# Side-chain substitutions in a minibinder against an NlpC/P60 protein

The target is an NlpC/P60 domain-containing protein from Burkholderiales.

Target sequence: MAAPSIRTLSTLAPSLALTHATSAMDRGADLVGIPFEYGGRGPDKLDCYGLVMEMSRRNGYSLPDFGFADNQAMVASMMGVTMPQWEEIAPGPGAVVLMRIGRHIAHVGYMIDQHRMIHAWEQSHGVTIVTVDSWKQRIVGFYKHVG

Starting binder sequence: DIRRILRDLEDELRRLRRDASRRARRLIDEFRDDLRRLRRDPRALRDEERVRQVLYDAQDRFNRALPGNHPDLIRVIKLIMVFLERIDEYFENQ

Modelled complex:
Amino acid sequence: MAAPSIRTLSTLAPSLALTHATSAMDRGADLVGIPFEYGGRGPDKLDCYGLVMEMSRRNGYSLPDFGFADNQAMVASMMGVTMPQWEEIAPGPGAVVLMRIGRHIAHVGYMIDQHRMIHAWEQSHGVTIVTVDSWKQRIVGFYKHVG
Amino acid sequence: DIRRILRDLEDELRRLRRDASRRARRLIDEFRDDLRRLRRDPRALRDEERVRQVLYDAQDRFNRALPGNHPDLIRVIKLIMVFLERIDEYFENQ
Repeated sequence: MAAPSIRTLSTLAPSLALTHATSAMDRGADLVGIPFEYGGRGPDKLDCYGLVMEMSRRNGYSLPDFGFADNQAMVASMMGVTMPQWEEIAPGPGAVVLMRIGRHIAHVGYMIDQHRMIHAWEQSHGVTIVTVDSWKQRIVGFYKHVG
Repeated sequence: DIRRILRDLEDELRRLRRDASRRARRLIDEFRDDLRRLRRDPRALRDEERVRQVLYDAQDRFNRALPGNHPDLIRVIKLIMVFLERIDEYFENQ
């Protein structure tokens, strides 16, 4: 899959019993390098939550769009207001990673296996993949959306 | 064969190095050195987590040194994703 950036759930459908560990998960390789922009929802630009929304959609769960925020403080306010919709879980594929940037709890990523997350970060200027361990001092917790 | 997988990765890194920026070339050289050391250590080659850790450490070094939209970073990240899948498949079949 060399080209497409955004896919429907039907293009992500693994056949029955196709995968057991991590091979059924879309890991977002085609999203690597997409530039960061606050409010970005794809395909040309993504913010941190826009990236997480796309990864969640690819992997079977449509996250609500909580709206546009154009700075870290507004992102933090939105995350605080929406926290009752999230349940803390153990780290692992599909978990949403909640992170502190400076004094704000204002960044999210999406785990693509037991050790790594994909995320769109302003200071890295785009989408990349890092280990969660390399971010452990910023990580607040791991979450799934429950409504 | 895990040695062949790691040699193929080193060969791809050599190809990427030709057109890489000076900073990226330095990081590629460090990664290739780590891969050579790993390939010479039979005990390490049987340890799936240790093999993966070499790739994870390199990924993190590249991310610390280069911005996320840097062409050399993007190429190396995608290469690491491909080879982590090959490594996973190898160890699943042992």

All structures and outcomes here are computed rather than measured, so real binding may differ.

## 1. K78A

Lys78, in binder helix 5, only grazes target Ala29 and Val32. Scoring K78A suggests poorer binding than the starting design, which remains the incumbent. Ala78 meets target Pro4 and Leu9, while binder Asn63 stops packing against target Thr128. The new contacts apparently do not compensate for shortening the side chain.

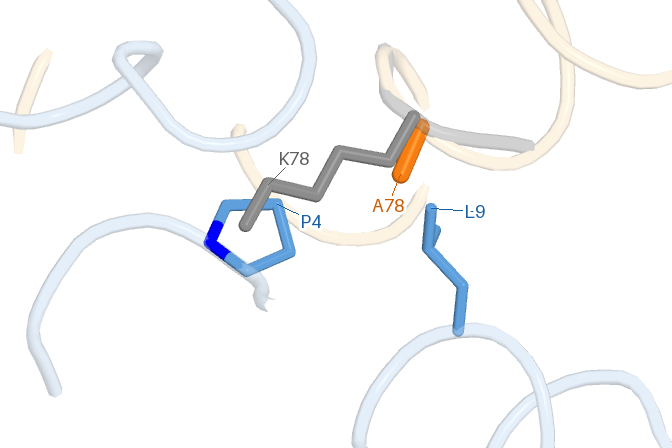
K78A near target Pro4 and Leu9, with the old binder laid onto the new pose (old side chain gray, new orange, target residues blue). Throughout, dashed lines are the polar contacts of just the one model drawn; the text counts only contacts that most of the models share.

## 2. Q59Y+L84R

Two changes are made to the binder: Q59Y+L84R. Gln59 rests against target Ile129, and Leu84 against target Arg116. The predicted outcome is a large decline in binding, with no reliable docking. Arg84 may repel Arg116, or tyrosine may crowd Ile129, but the effects cannot be separated.

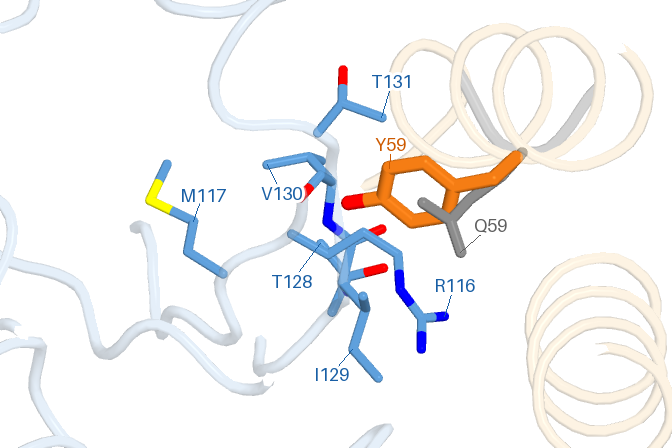
Q59Y laid onto the earlier pose, with target Arg116, Met117 and Thr128 through Thr131.

## 3. M81Q+E85L

Binder Met81 nestles among target Arg27, Ala29 and Ile129, while binder Glu85 brushes Arg27. The M81Q+E85L variant shows greatly reduced predicted binding. Its placement is uncertain. It puts a polar amide into a largely nonpolar contact and removes an acid near an arginine, and either could be costly.

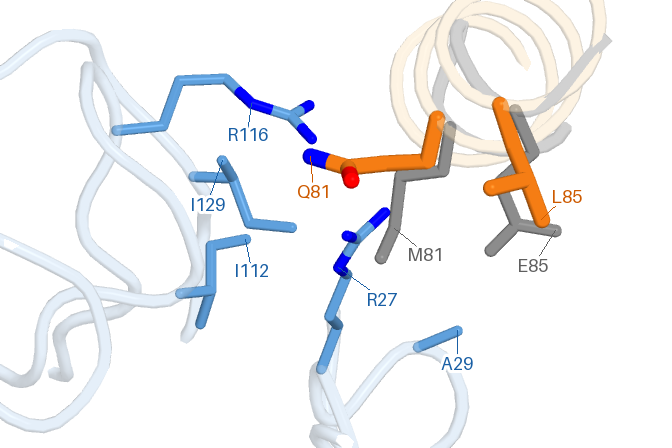
M81Q+E85L laid onto the earlier pose, with target Arg27, Ala29, Ile112, Arg116 and Ile129.

## 4. E92V

Glu92, near the end of binder helix 5, has no stable target contact. Scoring E92V suggests essentially unchanged binding, so the incumbent stays. Valine also finds no partner, which probably explains the tolerance, although binder Pro67 loses its contact with target His125.

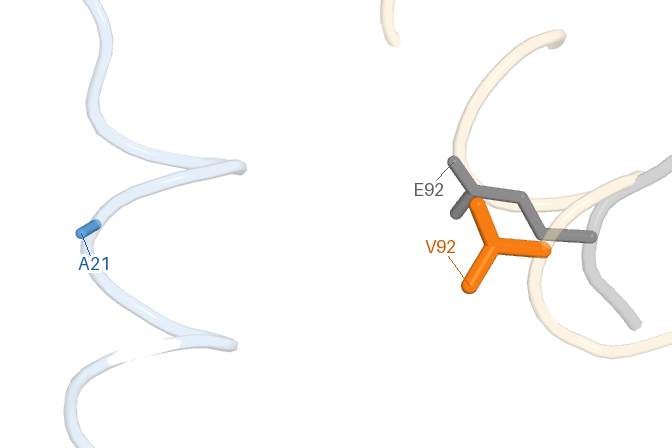
E92V with target Ala21.

## 5. D60A

A change is made to binder helix 4: D60A. Asp60 lies against target Thr131, hydrogen bonding to its backbone and side chain. The expected outcome for binding is a decline. Alanine's methyl group can form neither bond, which may be why the model finds no dependable pose.

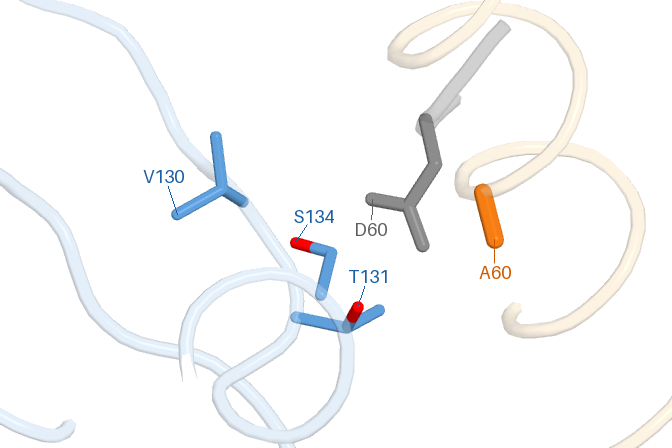
D60A with target Val130, Thr131 and Ser134.

## 6. L84H

Leu84, in binder helix 5, leans on target Arg116. The L84H variant shows improved predicted binding and becomes the incumbent.

His84 keeps that contact as the binder shifts. Binder Asn69, Lys78 and Glu85 gain contacts with target His125, Val32 and His20, respectively, while hydrogen bonds from binder Asp60 to the target Thr131 backbone and from binder Asn63 to target Thr128 disappear. A flat, usually neutral histidine ring may suit a neighboring arginine better than leucine or another positive charge does.

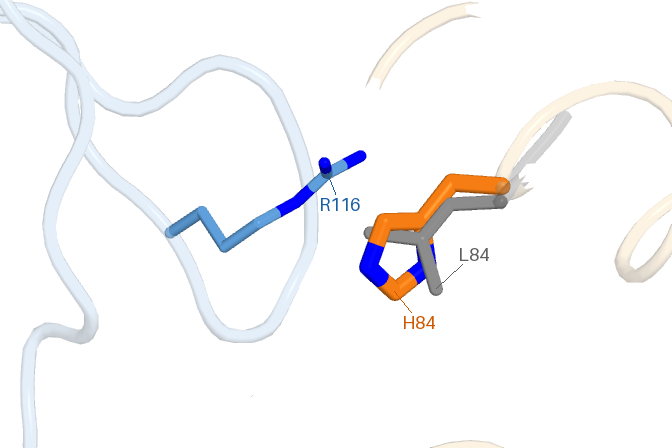
L84H beside target Arg116, with the old binder laid onto the new pose.

## 7. D60F

Binder Asp60 now only skims target Thr131 and Ser134. Scoring D60F suggests much poorer binding. No convincing complex emerges. Since both small and large nonpolar replacements fare badly, this site may prefer aspartate's polarity or charge even when contact is light.

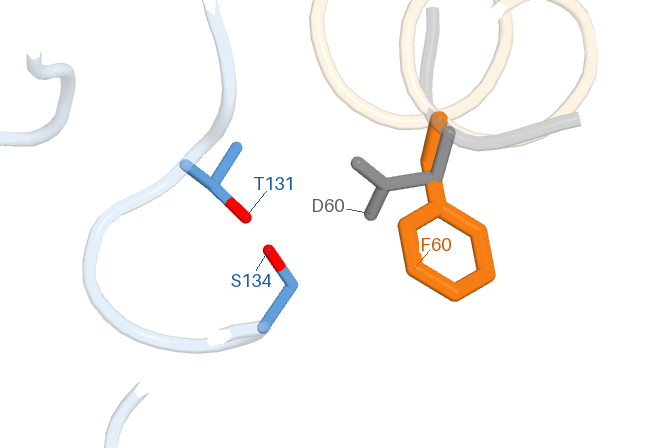
D60F with target Thr131 and Ser134.

## 8. Y56F+E85F

The binder receives Y56F+E85F. Tyr56 touches target His115, Arg116 and Thr131; Glu85 lies along target His20, Ser23 and Ala24 and forms a salt bridge with Arg27. The computed outcome is a steep decline in binding, without a trustworthy pose. Losing the salt bridge is a plausible cause, though the missing tyrosine hydroxyl could also matter.

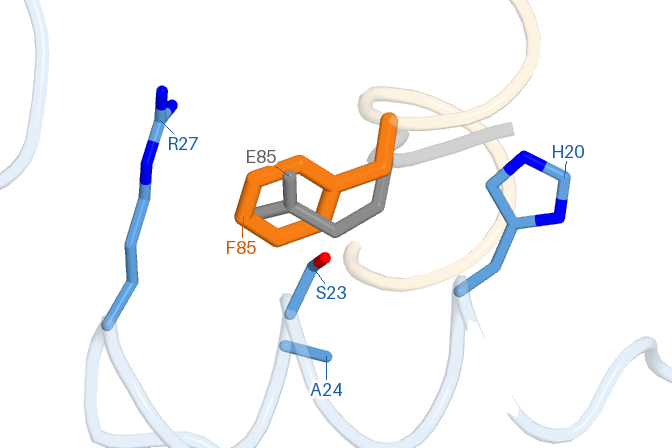
E85F with target His20, Ser23, Ala24 and Arg27.

## 9. D8Y

Asp8, in binder helix 1, just reaches target Leu12. The D8Y variant shows reduced predicted binding. Tyrosine makes no lasting contact, and the pose shifts so that binder Glu85 stops packing against target His20, Ser23 and Ala24. The contacts do not explain that shift.

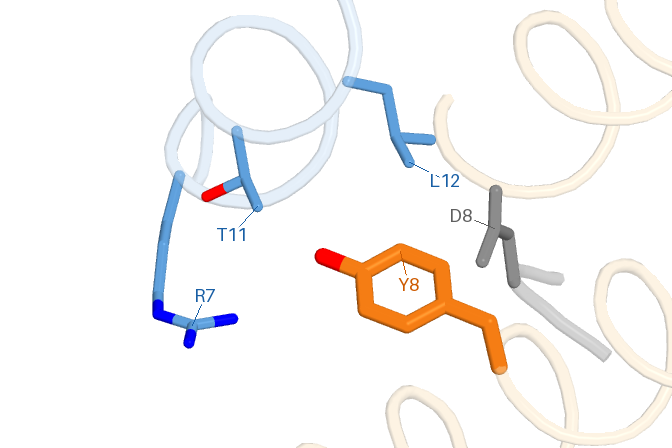
D8Y with target Arg7, Thr11 and Leu12.

## 10. G68A+R86I

Gly68, in a binder loop, lightly touches target Ser124, while Arg86 in helix 5 lies against target Leu12 and His20. Scoring G68A+R86I suggests better binding, and both substitutions join L84H in the incumbent.

Ala68 forms a backbone-to-backbone hydrogen bond with target Ser124 and fits against it, Gly126 and Thr128. Ile86 retains the His20 contact, and binder Asn63 regains its hydrogen bond to Thr128. Alanine may steady the loop and isoleucine may suit the histidine ring, but this variant isolates neither.

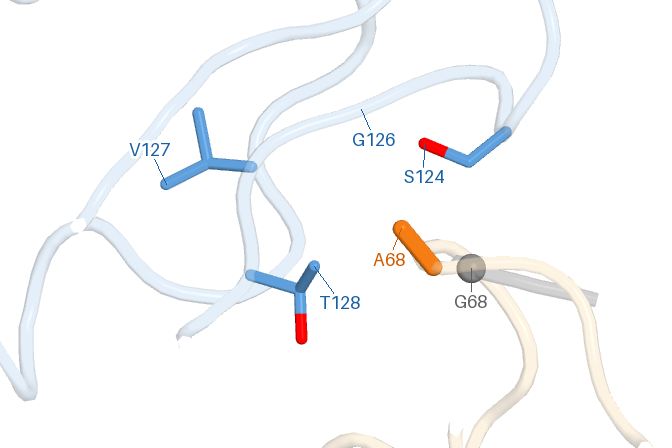
G68A with target Ser124, Gly126, Val127 and Thr128.

## 11. D60N+K78A

Two substitutions enter the binder: D60N+K78A. Asp60 hydrogen bonds to target Thr131, and Lys78 rests on target Val32. The predicted outcome is a large drop in binding.

In the shifted pose, Asn60 and Ala78 merely graze target Thr128 and Ala24, respectively. Binder Tyr56 and Gln59 lose packing, and binder Arg52 approaches the likewise positive target Arg116. Both positions were sensitive earlier, so both may contribute.

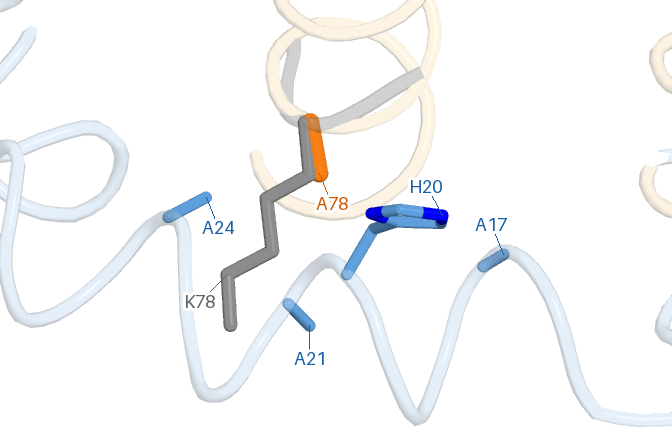
K78A near target Ala17, His20, Ala21 and Ala24, with the old binder laid onto the new pose.

## 12. Y56W

Tyr56, in binder helix 4, sits against target His115, Arg116 and Thr131. The Y56W variant shows about the same predicted binding, and tyrosine stays. Tryptophan touches the same residues, suggesting room for a larger ring but little benefit from it.

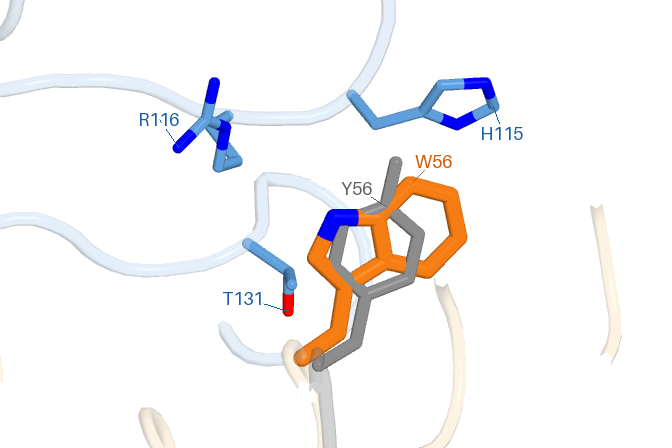
Y56W with target His115, Arg116 and Thr131.

## 13. I86R

Binder Ile86 contacts target His20. Scoring the reversion I86R suggests much poorer binding.

Arginine finds no steady partner and the binder moves. Its Asp88 gains a salt bridge with target Arg27, but its Glu85 loses packing against target His20 and Ser23, and its Glu89 loses a hydrogen bond to His20. Isoleucine therefore matters when Ala68 is present, perhaps by seating helix 5 against the target helix.

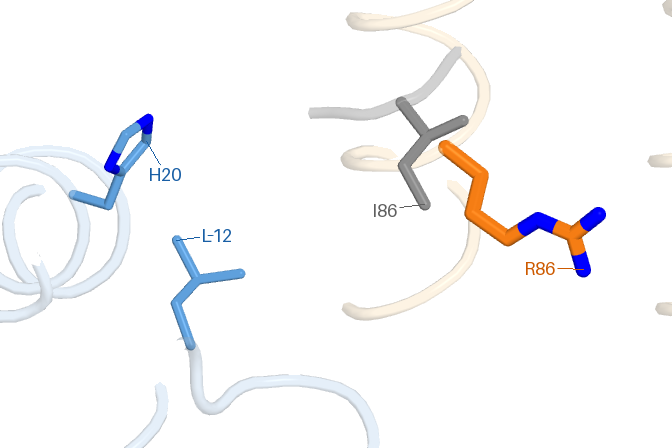
I86R with target Leu12 and His20.

## 14. N69Q+L73R

The next change is N69Q+L73R. Binder loop residue Asn69 brushes target Gly33, Ser124 and His125, and Leu73 in helix 5 just reaches target Thr128. The modelled outcome is a sharp decline in binding, with the docking unresolved. Arginine may bring charge into a sheltered spot, or the longer glutamine may disturb the loop.

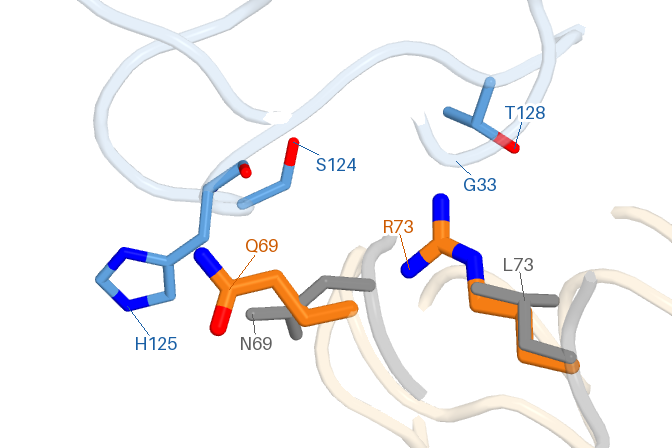
N69Q+L73R laid onto the earlier pose, with target Gly33, Ser124, His125 and Thr128.

## 15. I77V

Ile77, in binder helix 5, presses against target Val32 and Ile129. The I77V variant shows improved predicted binding and becomes the incumbent. Valine keeps both partners, while binder Gln59 loses packing against Ile129 and binder Asn63 loses its bond to target Thr128. A smaller side chain might fit more comfortably, but the contacts do not explain the gain.

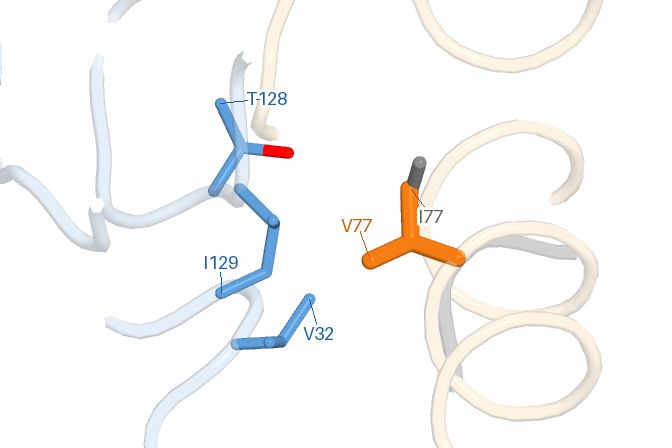
I77V with target Val32, Thr128 and Ile129.

## 16. L73F

Binder Leu73 makes only glancing contact with target Thr128. Scoring L73F suggests better binding, and the substitution is kept.

Phe73 settles against target Val32 and Thr128, probably filling space that leucine leaves open. Binder Gln59 and Pro67 recover packing against target Ile129 and His125, and binder Asn63 bonds to Thr128 again. In exchange, Gln59 loses a hydrogen bond to the Ile129 backbone, and binder Asp60 lets go of target Thr131.

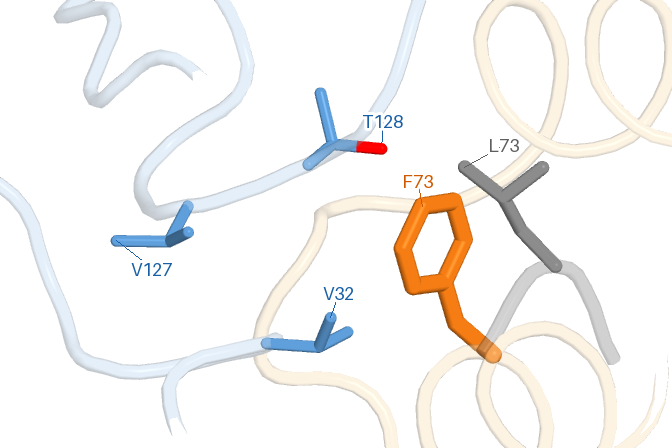
L73F with target Val32, Val127 and Thr128.

## What the predictions favor

The best design carries G68A+L73F+I77V+L84H+R86I and is predicted to bind far better than the starting binder, in a confidently modelled complex.

Final binder sequence: DIRRILRDLEDELRRLRRDASRRARRLIDEFRDDLRRLRRDPRALRDEERVRQVLYDAQDRFNRALPANHPDFIRVVKLIMVFHEIIDEYFENQ

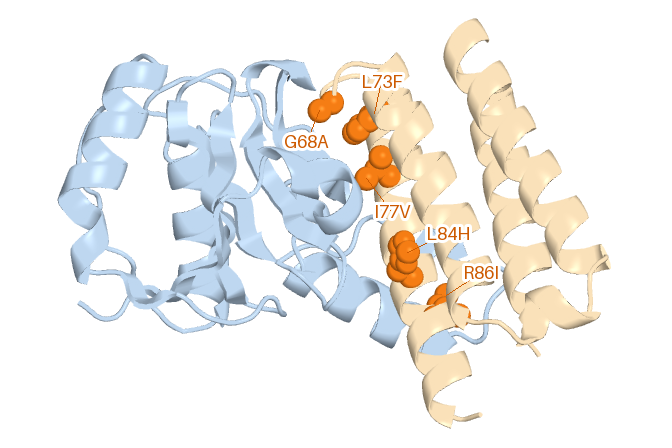
The final complex, with the target pale blue, the binder pale orange and side chains that differ from the start as orange spheres.

The predictions favor a nonpolar face on binder helix 5: aromatic Phe73, compact Val77 and Met81 cover the patch around target Ala29, Val32, Thr128 and Ile129. Farther along, they favor His84 beside target Arg116, Glu85 paired with target Arg27, and Ile86 against target His20. Met81 and Glu85 were replaced only in double substitutions, so their individual importance is less certain.

On binder helix 4, the model accepts tyrosine or tryptophan at 56 and prefers aspartate at 60, although its contact fades in the final complex. Binder Asn63 and the Ala68 backbone supply hydrogen bonds to the target's strand and Ser124, respectively.

The predictions disfavor nonpolar residues at binder position 60, alanine at 78, tyrosine at 8 and, alongside Ala68, arginine at 86. Paired substitutions also argue tentatively against arginine at 73 or 84 and nonpolar replacements for Glu85.